The starting design is a 68-residue minibinder that lays its third strand along a strand of the protein-export chaperone SecB from Lachnospiraceae and rests a helix on the neighbouring hydrophobic surface.

Target sequence: MDCVLKLNALVFDDITFKRLGMHSDNELEISFSVSIGTNIADQDIKKVSVKVLGEKREEYSFEIQASGFFSFEGNAEDSIIQQNAVAIVMPYIRSEVSLLTAQPGVEPVVIPPLNIAEMMSDNKR

Starting design: QEEVKVEKKQVEEVEEDGGGEKYLFYVHATASFPFDKDDPELAQRKLDLAFRLIFEALEELLEELKAQ

In silico complex, binder last:
């Protein structure tokens, strides 16, 4: 039986944008962080958090973190569970980056979608 | 040339969320890179590489936890 992954809840832990200056020639540095925790009372429940941090030195910064709470059923490798969970959370992160950078004085930033299908096909083969 | 930097750590922390449930304890990985707003193909490749490295790091940390 294949694994069934269910999203029980999704929250934003942090949505922050800060203007530091009017203009800089610095590059936008992007950081993504993924964190995985397991519910103490139920090993089948996991918390998967994705954070994006954007820094354009002397001009602006933003930070967004979202957490999904997942339950799963069946036998699946942790890597498959992790990749599927991130694929579910990531569109929420991408949407908020677009919203935060769709403002006056900021060039829009559009984070492209992950190529999850290729990652999953490598595991499935 | 693409620069993607990866940092990983095992974080042992008990967290409560709004329901009072506690979560043991994270594996955590971060990837950082300059974002190429004017080159969508390069931005895509860097993003894909970043998450591949993150997932590899998370797998290594989980295997280390099982060995403990």
């Amino acid at each position: 039986m294949d694994c069934v992954l269910k999203l029980n809840a999704l929250v934003f832990d942090d949505i922050t944008f800060k203007r530091l200056g009017m203009h800089s020639d610095n590059e936008l540095e992007i950081s993504f962080s993924v964190s995985i925790g397991t519910n103490i009372a139920d090993q089948d429940i996991k918390k998967v958090s994705v954070k994006v941090l954007g820094e354009k030195r002397e001009e602006y910064s933003f930070e967004i973190q979202a957490s999904g709470f997942f339950s799963f059923e069946g036998n699946a490798e942790d890597s498959i569970i992790q990749q599927n969970a991130v694929a579910i959370v990531m569109p929420y992160i991408r949407s908020e980056v677009s919203l935060l950078t769709a403002q006056p004085g900021v060039e829009p930033v559009v984070i492209p979608p992950l190529n999850i299908a290729e990652m999953m096909s490598d595991n499935k083969r | 040339q693409e620069e993607v930097k990866v940092e990983k750590k095992q974080v042992e922390e008990v967290e409560e969320d709004g329901g009072g449930e506690k979560y043991l304890f994270y594996v955590h990985a971060t990837a950082s890179f300059p974002f190429d707003k004017d080159d969508p193909e390069l931005a895509q490749r860097k993003l894909d590489l970043a998450f591949r490295l993150i997932f590899e790091a998370l797998e290594e940390l989980l295997e280390e936890l099982k060995a403990q």

Backbone hydrogen bonds pair binder residues 22–35 with SecB residues 28–40. From the binder's helix, Leu47, Phe51, Ile54 and Phe55 cover a patch including SecB Phe32, Val34, Val86 and Leu114. All structures and outcomes here are computed predictions, untested by experiment. Below, target residues are marked SecB; all others belong to the binder.

## Candidate 1

With p.Val27Ala/p.His28Ile/p.Phe35Tyr, predicted affinity is essentially unchanged, so the starting design stays. Ala27 keeps its backbone bond but loses packing against SecB Ile36, and Ile28 replaces a hydrogen bond to SecB Ser35 with packing. Tyr35 trades contact with SecB Ile111 and Pro112 for a hydrogen bond to the SecB Val110 backbone.

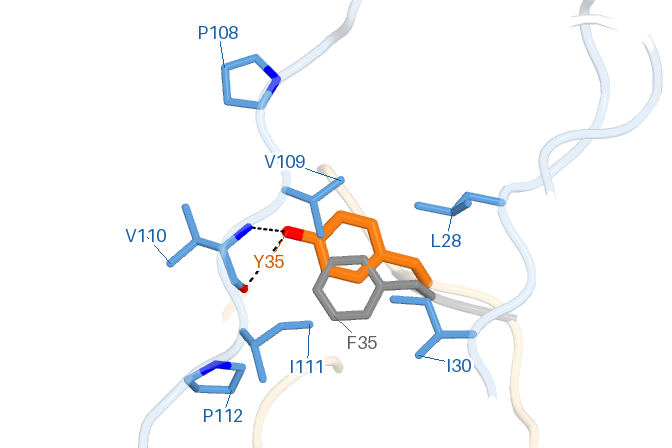
The p.Phe35Tyr site, with the old side chain gray, the new one orange and SecB residues, including Leu28, Ile30 and Val110, blue. Throughout, dashed lines are the polar contacts of just the one model drawn; a bond that most other predictions lack is treated as absent in the text.

## Candidate 2

The mutations p.Leu24Asp/p.Phe25Tyr/p.Gln44Phe/p.Ile54Asp are predicted to destabilize the complex greatly and are dropped. The pose shifts, Asp54 loses isoleucine's contacts with SecB Phe32 and Val34, and Phe44 gives up a hydrogen bond. A carboxylate probably suits that hydrophobic patch poorly, although its effect is not isolated.

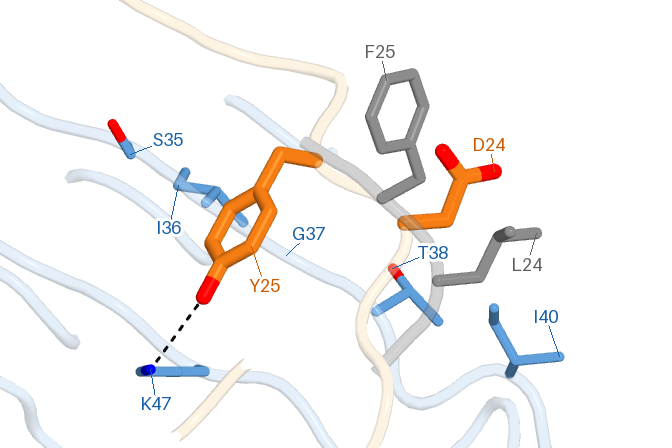
Mutations p.Phe25Tyr/p.Leu24Asp beside SecB Ile36, Thr38, Ile40 and Lys47.

## Candidate 3

Combining p.Tyr23Leu/p.Val27Ala/p.Phe35Tyr leaves the modelled interaction about as strong, and the starting design remains. Tyr23 touches SecB Thr38, Asn39, Lys47 and Phe69, whereas Leu23 reaches only the lysine, suggesting that the ring is dispensable. Ala27 and Tyr35 behave as before.

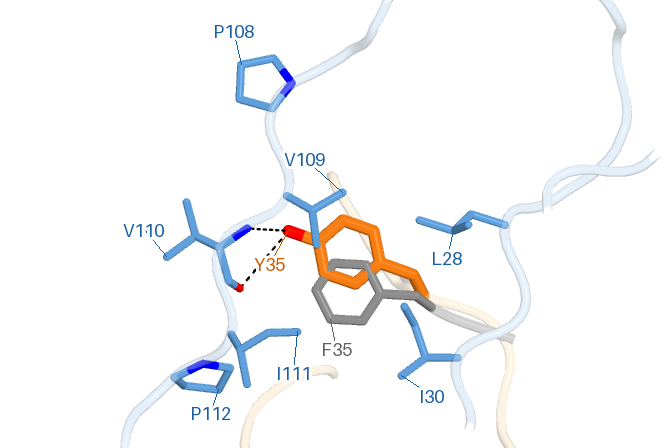
Mutation p.Phe35Tyr among SecB Leu28, Ile30 and Pro108–Pro112.

## Candidate 4

Predicted affinity decreases sharply with p.Tyr23Met/p.Ser32Pro/p.Phe35Met/p.Leu62Asp, which is discarded. Pro32 loses serine's hydrogen bond to SecB Ser31 and may distort the strand. Met35 retains only packing against SecB Leu28, and Asp62 puts a like charge beside SecB Asp78.

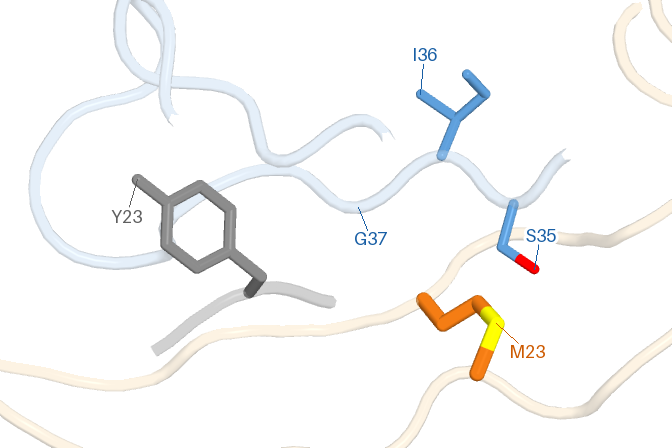
Mutation p.Tyr23Met near SecB Ser35–Gly37, with the old binder overlaid on the new pose.

## Candidate 5

The p.Gly19Asn/p.Glu21Asp/p.Leu24Lys/p.Leu62Ile candidate is predicted to bind more tightly and becomes the best design so far. The contacts do not explain why. Lys24 and Ile62 keep their predecessors' partners, Asn19 makes no lasting contact, and Asp21 loses a hydrogen bond to SecB Asn39.

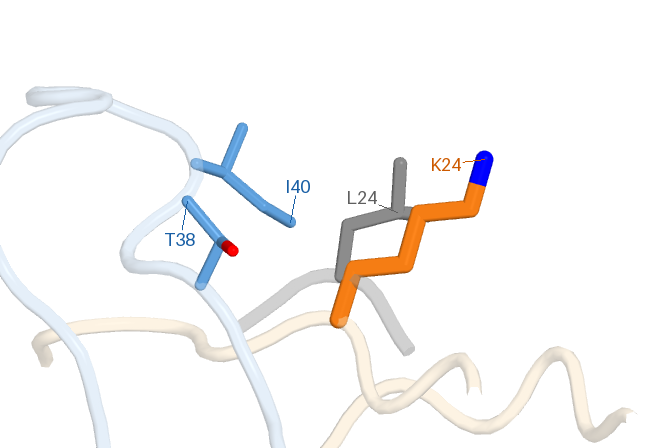
Mutation p.Leu24Lys beside SecB Thr38 and Ile40.

## Candidate 6

Adding p.Ala29Val/p.Phe33Ile/p.Phe55Met to candidate 5 makes the modelled interaction much weaker, so none is kept. Ile33 stays paired with the target backbone but loses the ring's packing against SecB Ile30 and Phe32, while Met55 no longer reaches SecB Ile116. Reduced hydrophobic coverage is a plausible cause.

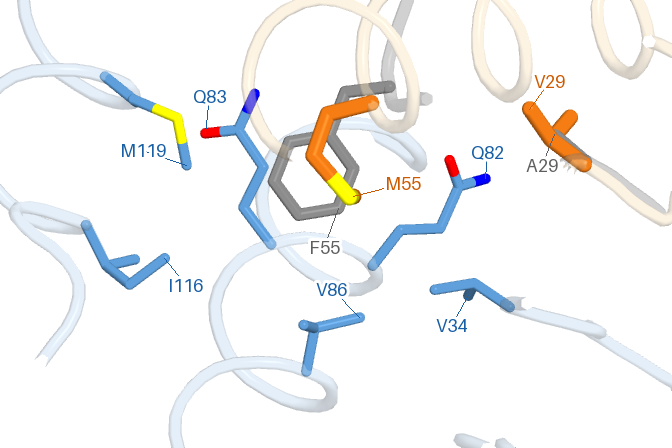
Mutations p.Phe55Met/p.Ala29Val with SecB Val34, Val86, Ile116 and Met119.

## Candidate 7

The set p.Tyr23Trp/p.Phe25Leu/p.Ala31Met/p.Ser32Glu is predicted to diminish binding severely and is rejected. Trp23 adds packing against SecB Lys46, but Glu32 loses the hydrogen bond to SecB Ser31 and approaches the similarly charged SecB Glu29. Met31 adds bulk without gaining contacts.

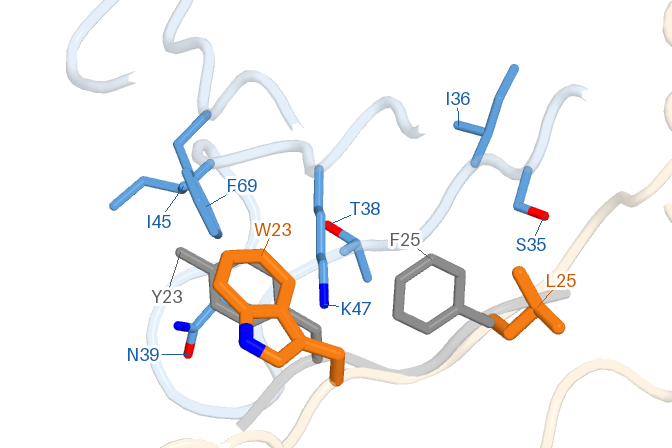
Mutations p.Tyr23Trp/p.Phe25Leu near SecB Ile36, Asn39, Lys47 and Phe69.

## Candidate 8

Carrying p.Tyr23Phe/p.Lys24Arg/p.His28Arg/p.Leu58Ala, the binder is predicted to bind more weakly, and candidate 5 stands. Both arginines preserve existing contacts. The cost may come from Ala58, too short to pack against SecB Val34 and Gln82; Phe23 also loses a hydrogen bond to SecB Asn39.

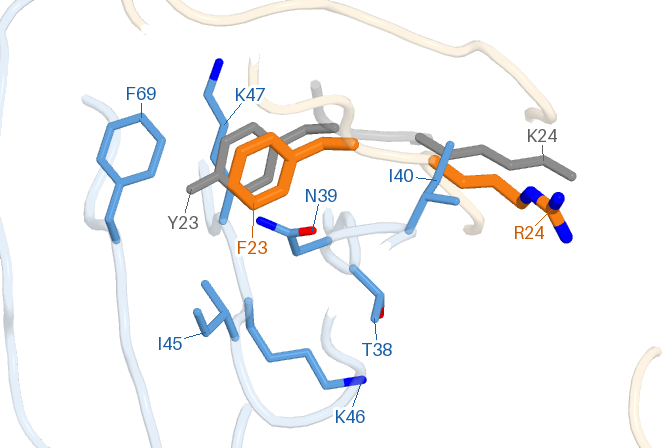
Mutations p.Tyr23Phe/p.Lys24Arg with SecB Thr38–Ile40, Ile45–Lys47 and Phe69.

## Candidate 9

After p.Glu15Lys/p.Tyr23Asp/p.Tyr26Glu/p.Leu58Ile, predicted affinity holds roughly level, and nothing is carried forward. The salt bridge to SecB Lys47 disappears, along with most contacts of both tyrosines. A new backbone bond from Phe25 to SecB Thr38 and Ile58's packing against SecB Val34 and Ile36 may compensate.

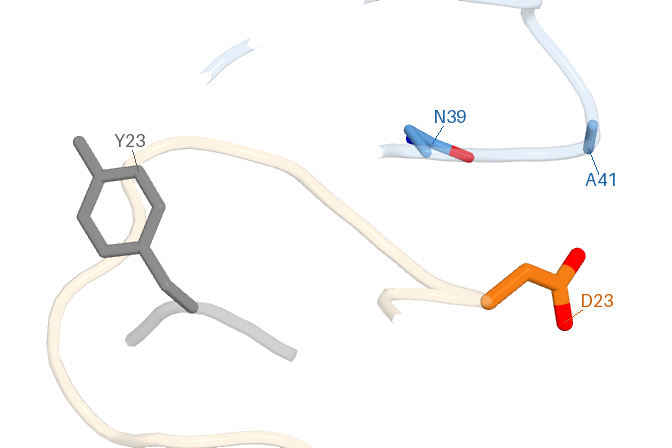
Mutation p.Tyr23Asp near SecB Asn39 and Ala41, with the old binder superimposed on the new pose.

## Candidate 10

The mutations p.Phe25Lys/p.Leu47Val/p.Phe51Val make little difference to computed binding and are not adopted. All three positions lose contacts, but Val47 still touches SecB Phe32 and Pro112, and Val51 touches SecB Leu114. Smaller hydrophobic residues seem tolerable at these two helix positions.

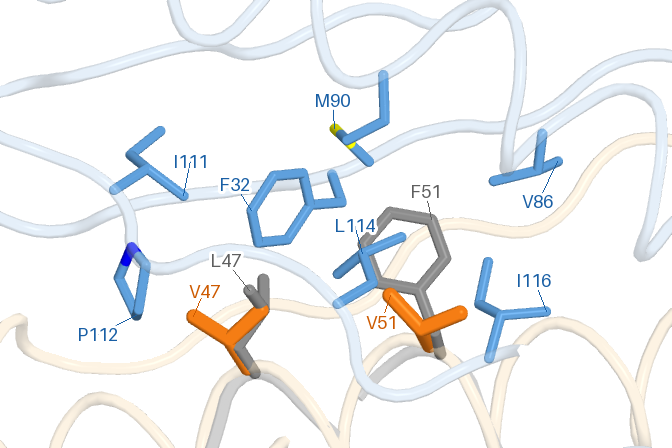
Mutations p.Leu47Val/p.Phe51Val facing SecB Phe32, Val86, Pro112 and Leu114.

## Candidate 11

With p.Lys24Asp/p.Ala31Tyr/p.Phe51Tyr/p.Phe55Arg, the modelled interaction gets far weaker, leaving candidate 5 in place. Tyr51 and Arg55 gain hydrogen bonds to the target backbone, but Arg55 loses packing against SecB Val86, Ile116 and Met119. Polar groups may be costly on this surface, and Tyr31 may crowd the paired strands.

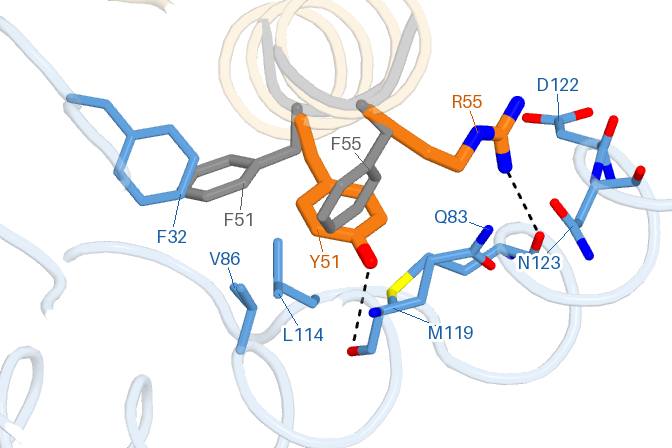
Mutations p.Phe51Tyr/p.Phe55Arg with SecB Phe32, Gln83, Val86 and Met119.

## Candidate 12

Predicted binding is about the same with p.Lys22Glu/p.Phe25Gly/p.Phe35Tyr, so the best design so far is unchanged. Glu22 keeps lysine's contacts, and Tyr35 again bonds to SecB Val110. Gly25 gives up packing against SecB Ser35–Gly37 and Lys47, suggesting that this position needs no ring.

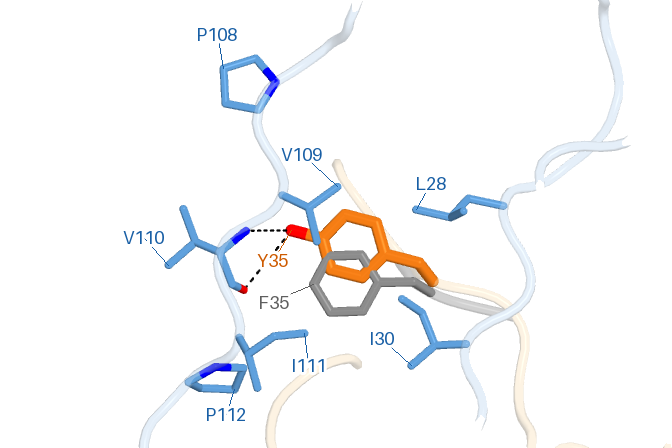
Mutation p.Phe35Tyr beside SecB Leu28, Ile30, Val109 and Val110.

## Candidate 13

The combination p.Phe33Met/p.Leu47Asp/p.Arg52Met is predicted to destabilize the complex strongly and is dropped. Asp47 loses contact with SecB Ile111, Pro112 and Leu114 and puts a charge against SecB Phe32, probably a poorer fit than leucine or valine. Met52 forfeits a salt bridge to SecB Asp122, while Met33 keeps the ring's packing partners.

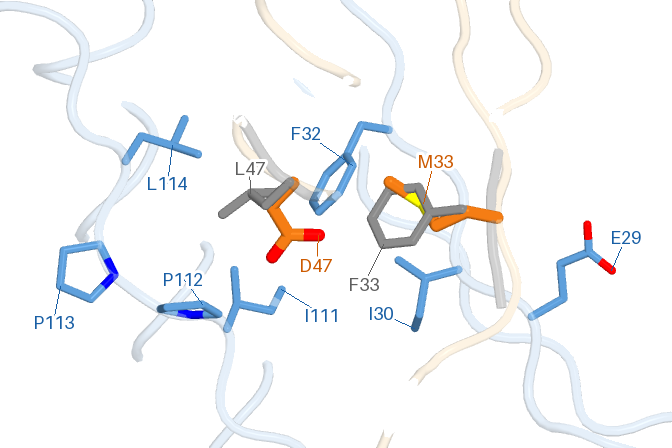
Mutations p.Phe33Met/p.Leu47Asp near SecB Ile30, Phe32 and Ile111–Leu114.

## Candidate 14

The combination p.Phe25Ile/p.Pro34Val/p.Phe35Tyr is predicted to boost binding and becomes the best design so far. Val34 packs against SecB Glu27, which proline only grazes, Ile25 packs only against SecB Ile36, and Tyr35 bonds to the SecB Val110 backbone. Because Tyr35 also appears in neutral candidates, the strand-favoring valine is a plausible contributor, though it is never tested alone.

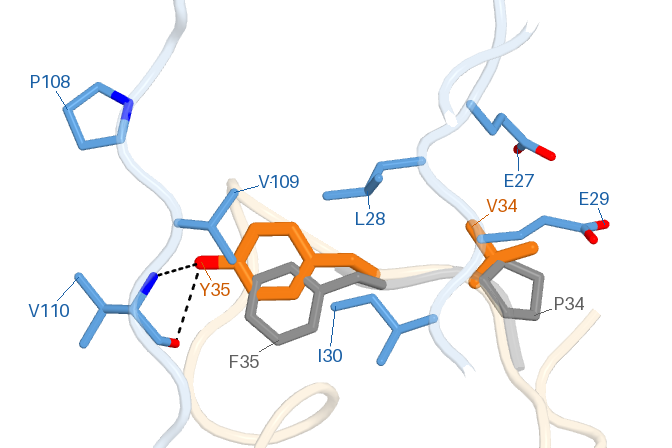
Mutations p.Phe35Tyr/p.Pro34Val with SecB Glu27–Ile30 and Pro108–Val110.

## Candidate 15

Relative to candidate 14, p.Tyr23Phe/p.Ala31Leu/p.Ala43Pro is predicted to bind much more weakly and is discarded. Leu31 loses the backbone bond to SecB Phe32, and Phe23 retains only SecB Thr38. Bulk at position 31 may again be unfavorable, and Pro43 could disturb the helix.

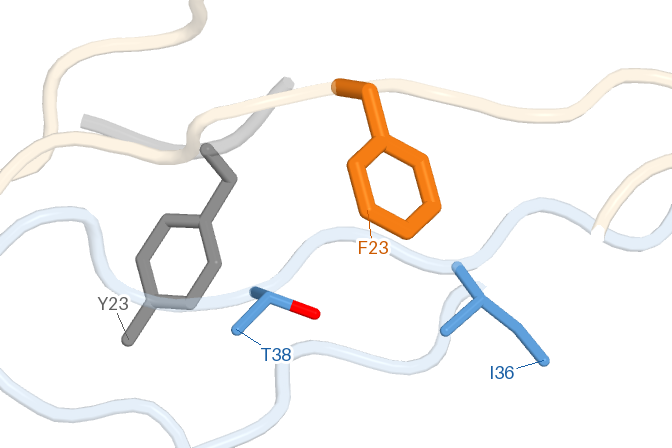
Mutation p.Tyr23Phe near SecB Ile36 and Thr38, with the old binder overlaid on the new pose.

## Candidate 16

For p.Glu15Arg/p.Asp21Trp/p.Phe33Met/p.Phe55Tyr, predicted affinity decreases, and the mutations are not kept. Arg15 loses the salt bridge to SecB Lys47, and Met33 loses packing against SecB Ile30. Trp21 and Tyr55 each gain a contact. Since candidate 9 tolerates losing that bridge, Met33 is the likelier liability.

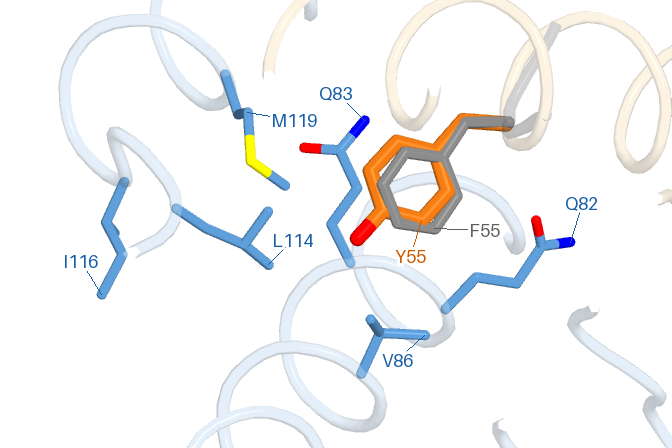
Mutation p.Phe55Tyr facing SecB Gln82, Gln83, Val86 and Met119.

## Final design

Candidate 14 is the best overall, with a confidently modelled interface and higher predicted affinity than the start. It carries p.Gly19Asn/p.Glu21Asp/p.Leu24Lys/p.Phe25Ile/p.Pro34Val/p.Phe35Tyr/p.Leu62Ile.

Final sequence: QEEVKVEKKQVEEVEEDGNGDKYKIYVHATASFVYDKDDPELAQRKLDLAFRLIFEALEELIEELKAQ

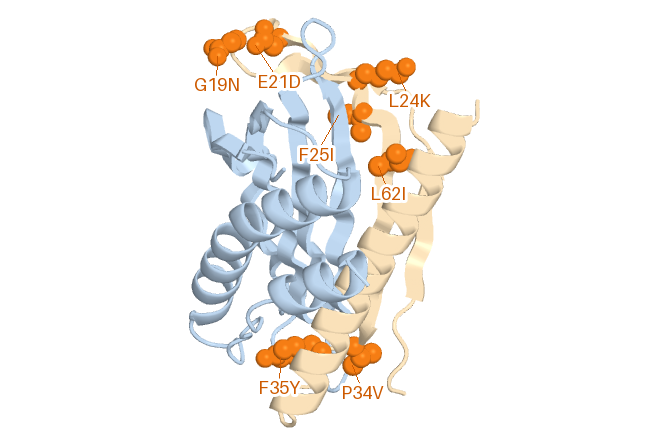
The final complex, with SecB pale blue, the binder pale orange and side chains that differ from the start as orange spheres.

## What SecB wants from a binder

The predictions favor a strand paired along SecB Leu28–Ile40, with a small alanine at binder position 31, a hydrogen-bonding serine at 32 and phenylalanine at 33. Every candidate replacing one of these fares worse, though always alongside other mutations. Valine suits position 34, and either phenylalanine or tyrosine suits 35. Positions 23 and 25 can shed contacts at little apparent cost.

On the helix, the models favor hydrophobic side chains at 47, 51, 54, 55 and 58, covering SecB Phe32, Val34, Val86, Leu114 and Met119. Valine appears sufficient at 47 and 51, while phenylalanine is preferred at 55 and leucine or isoleucine at 58. The predictions argue against charges on this face, bulk at 31, proline at 32, and acidic residues beside SecB Glu29 or Asp78.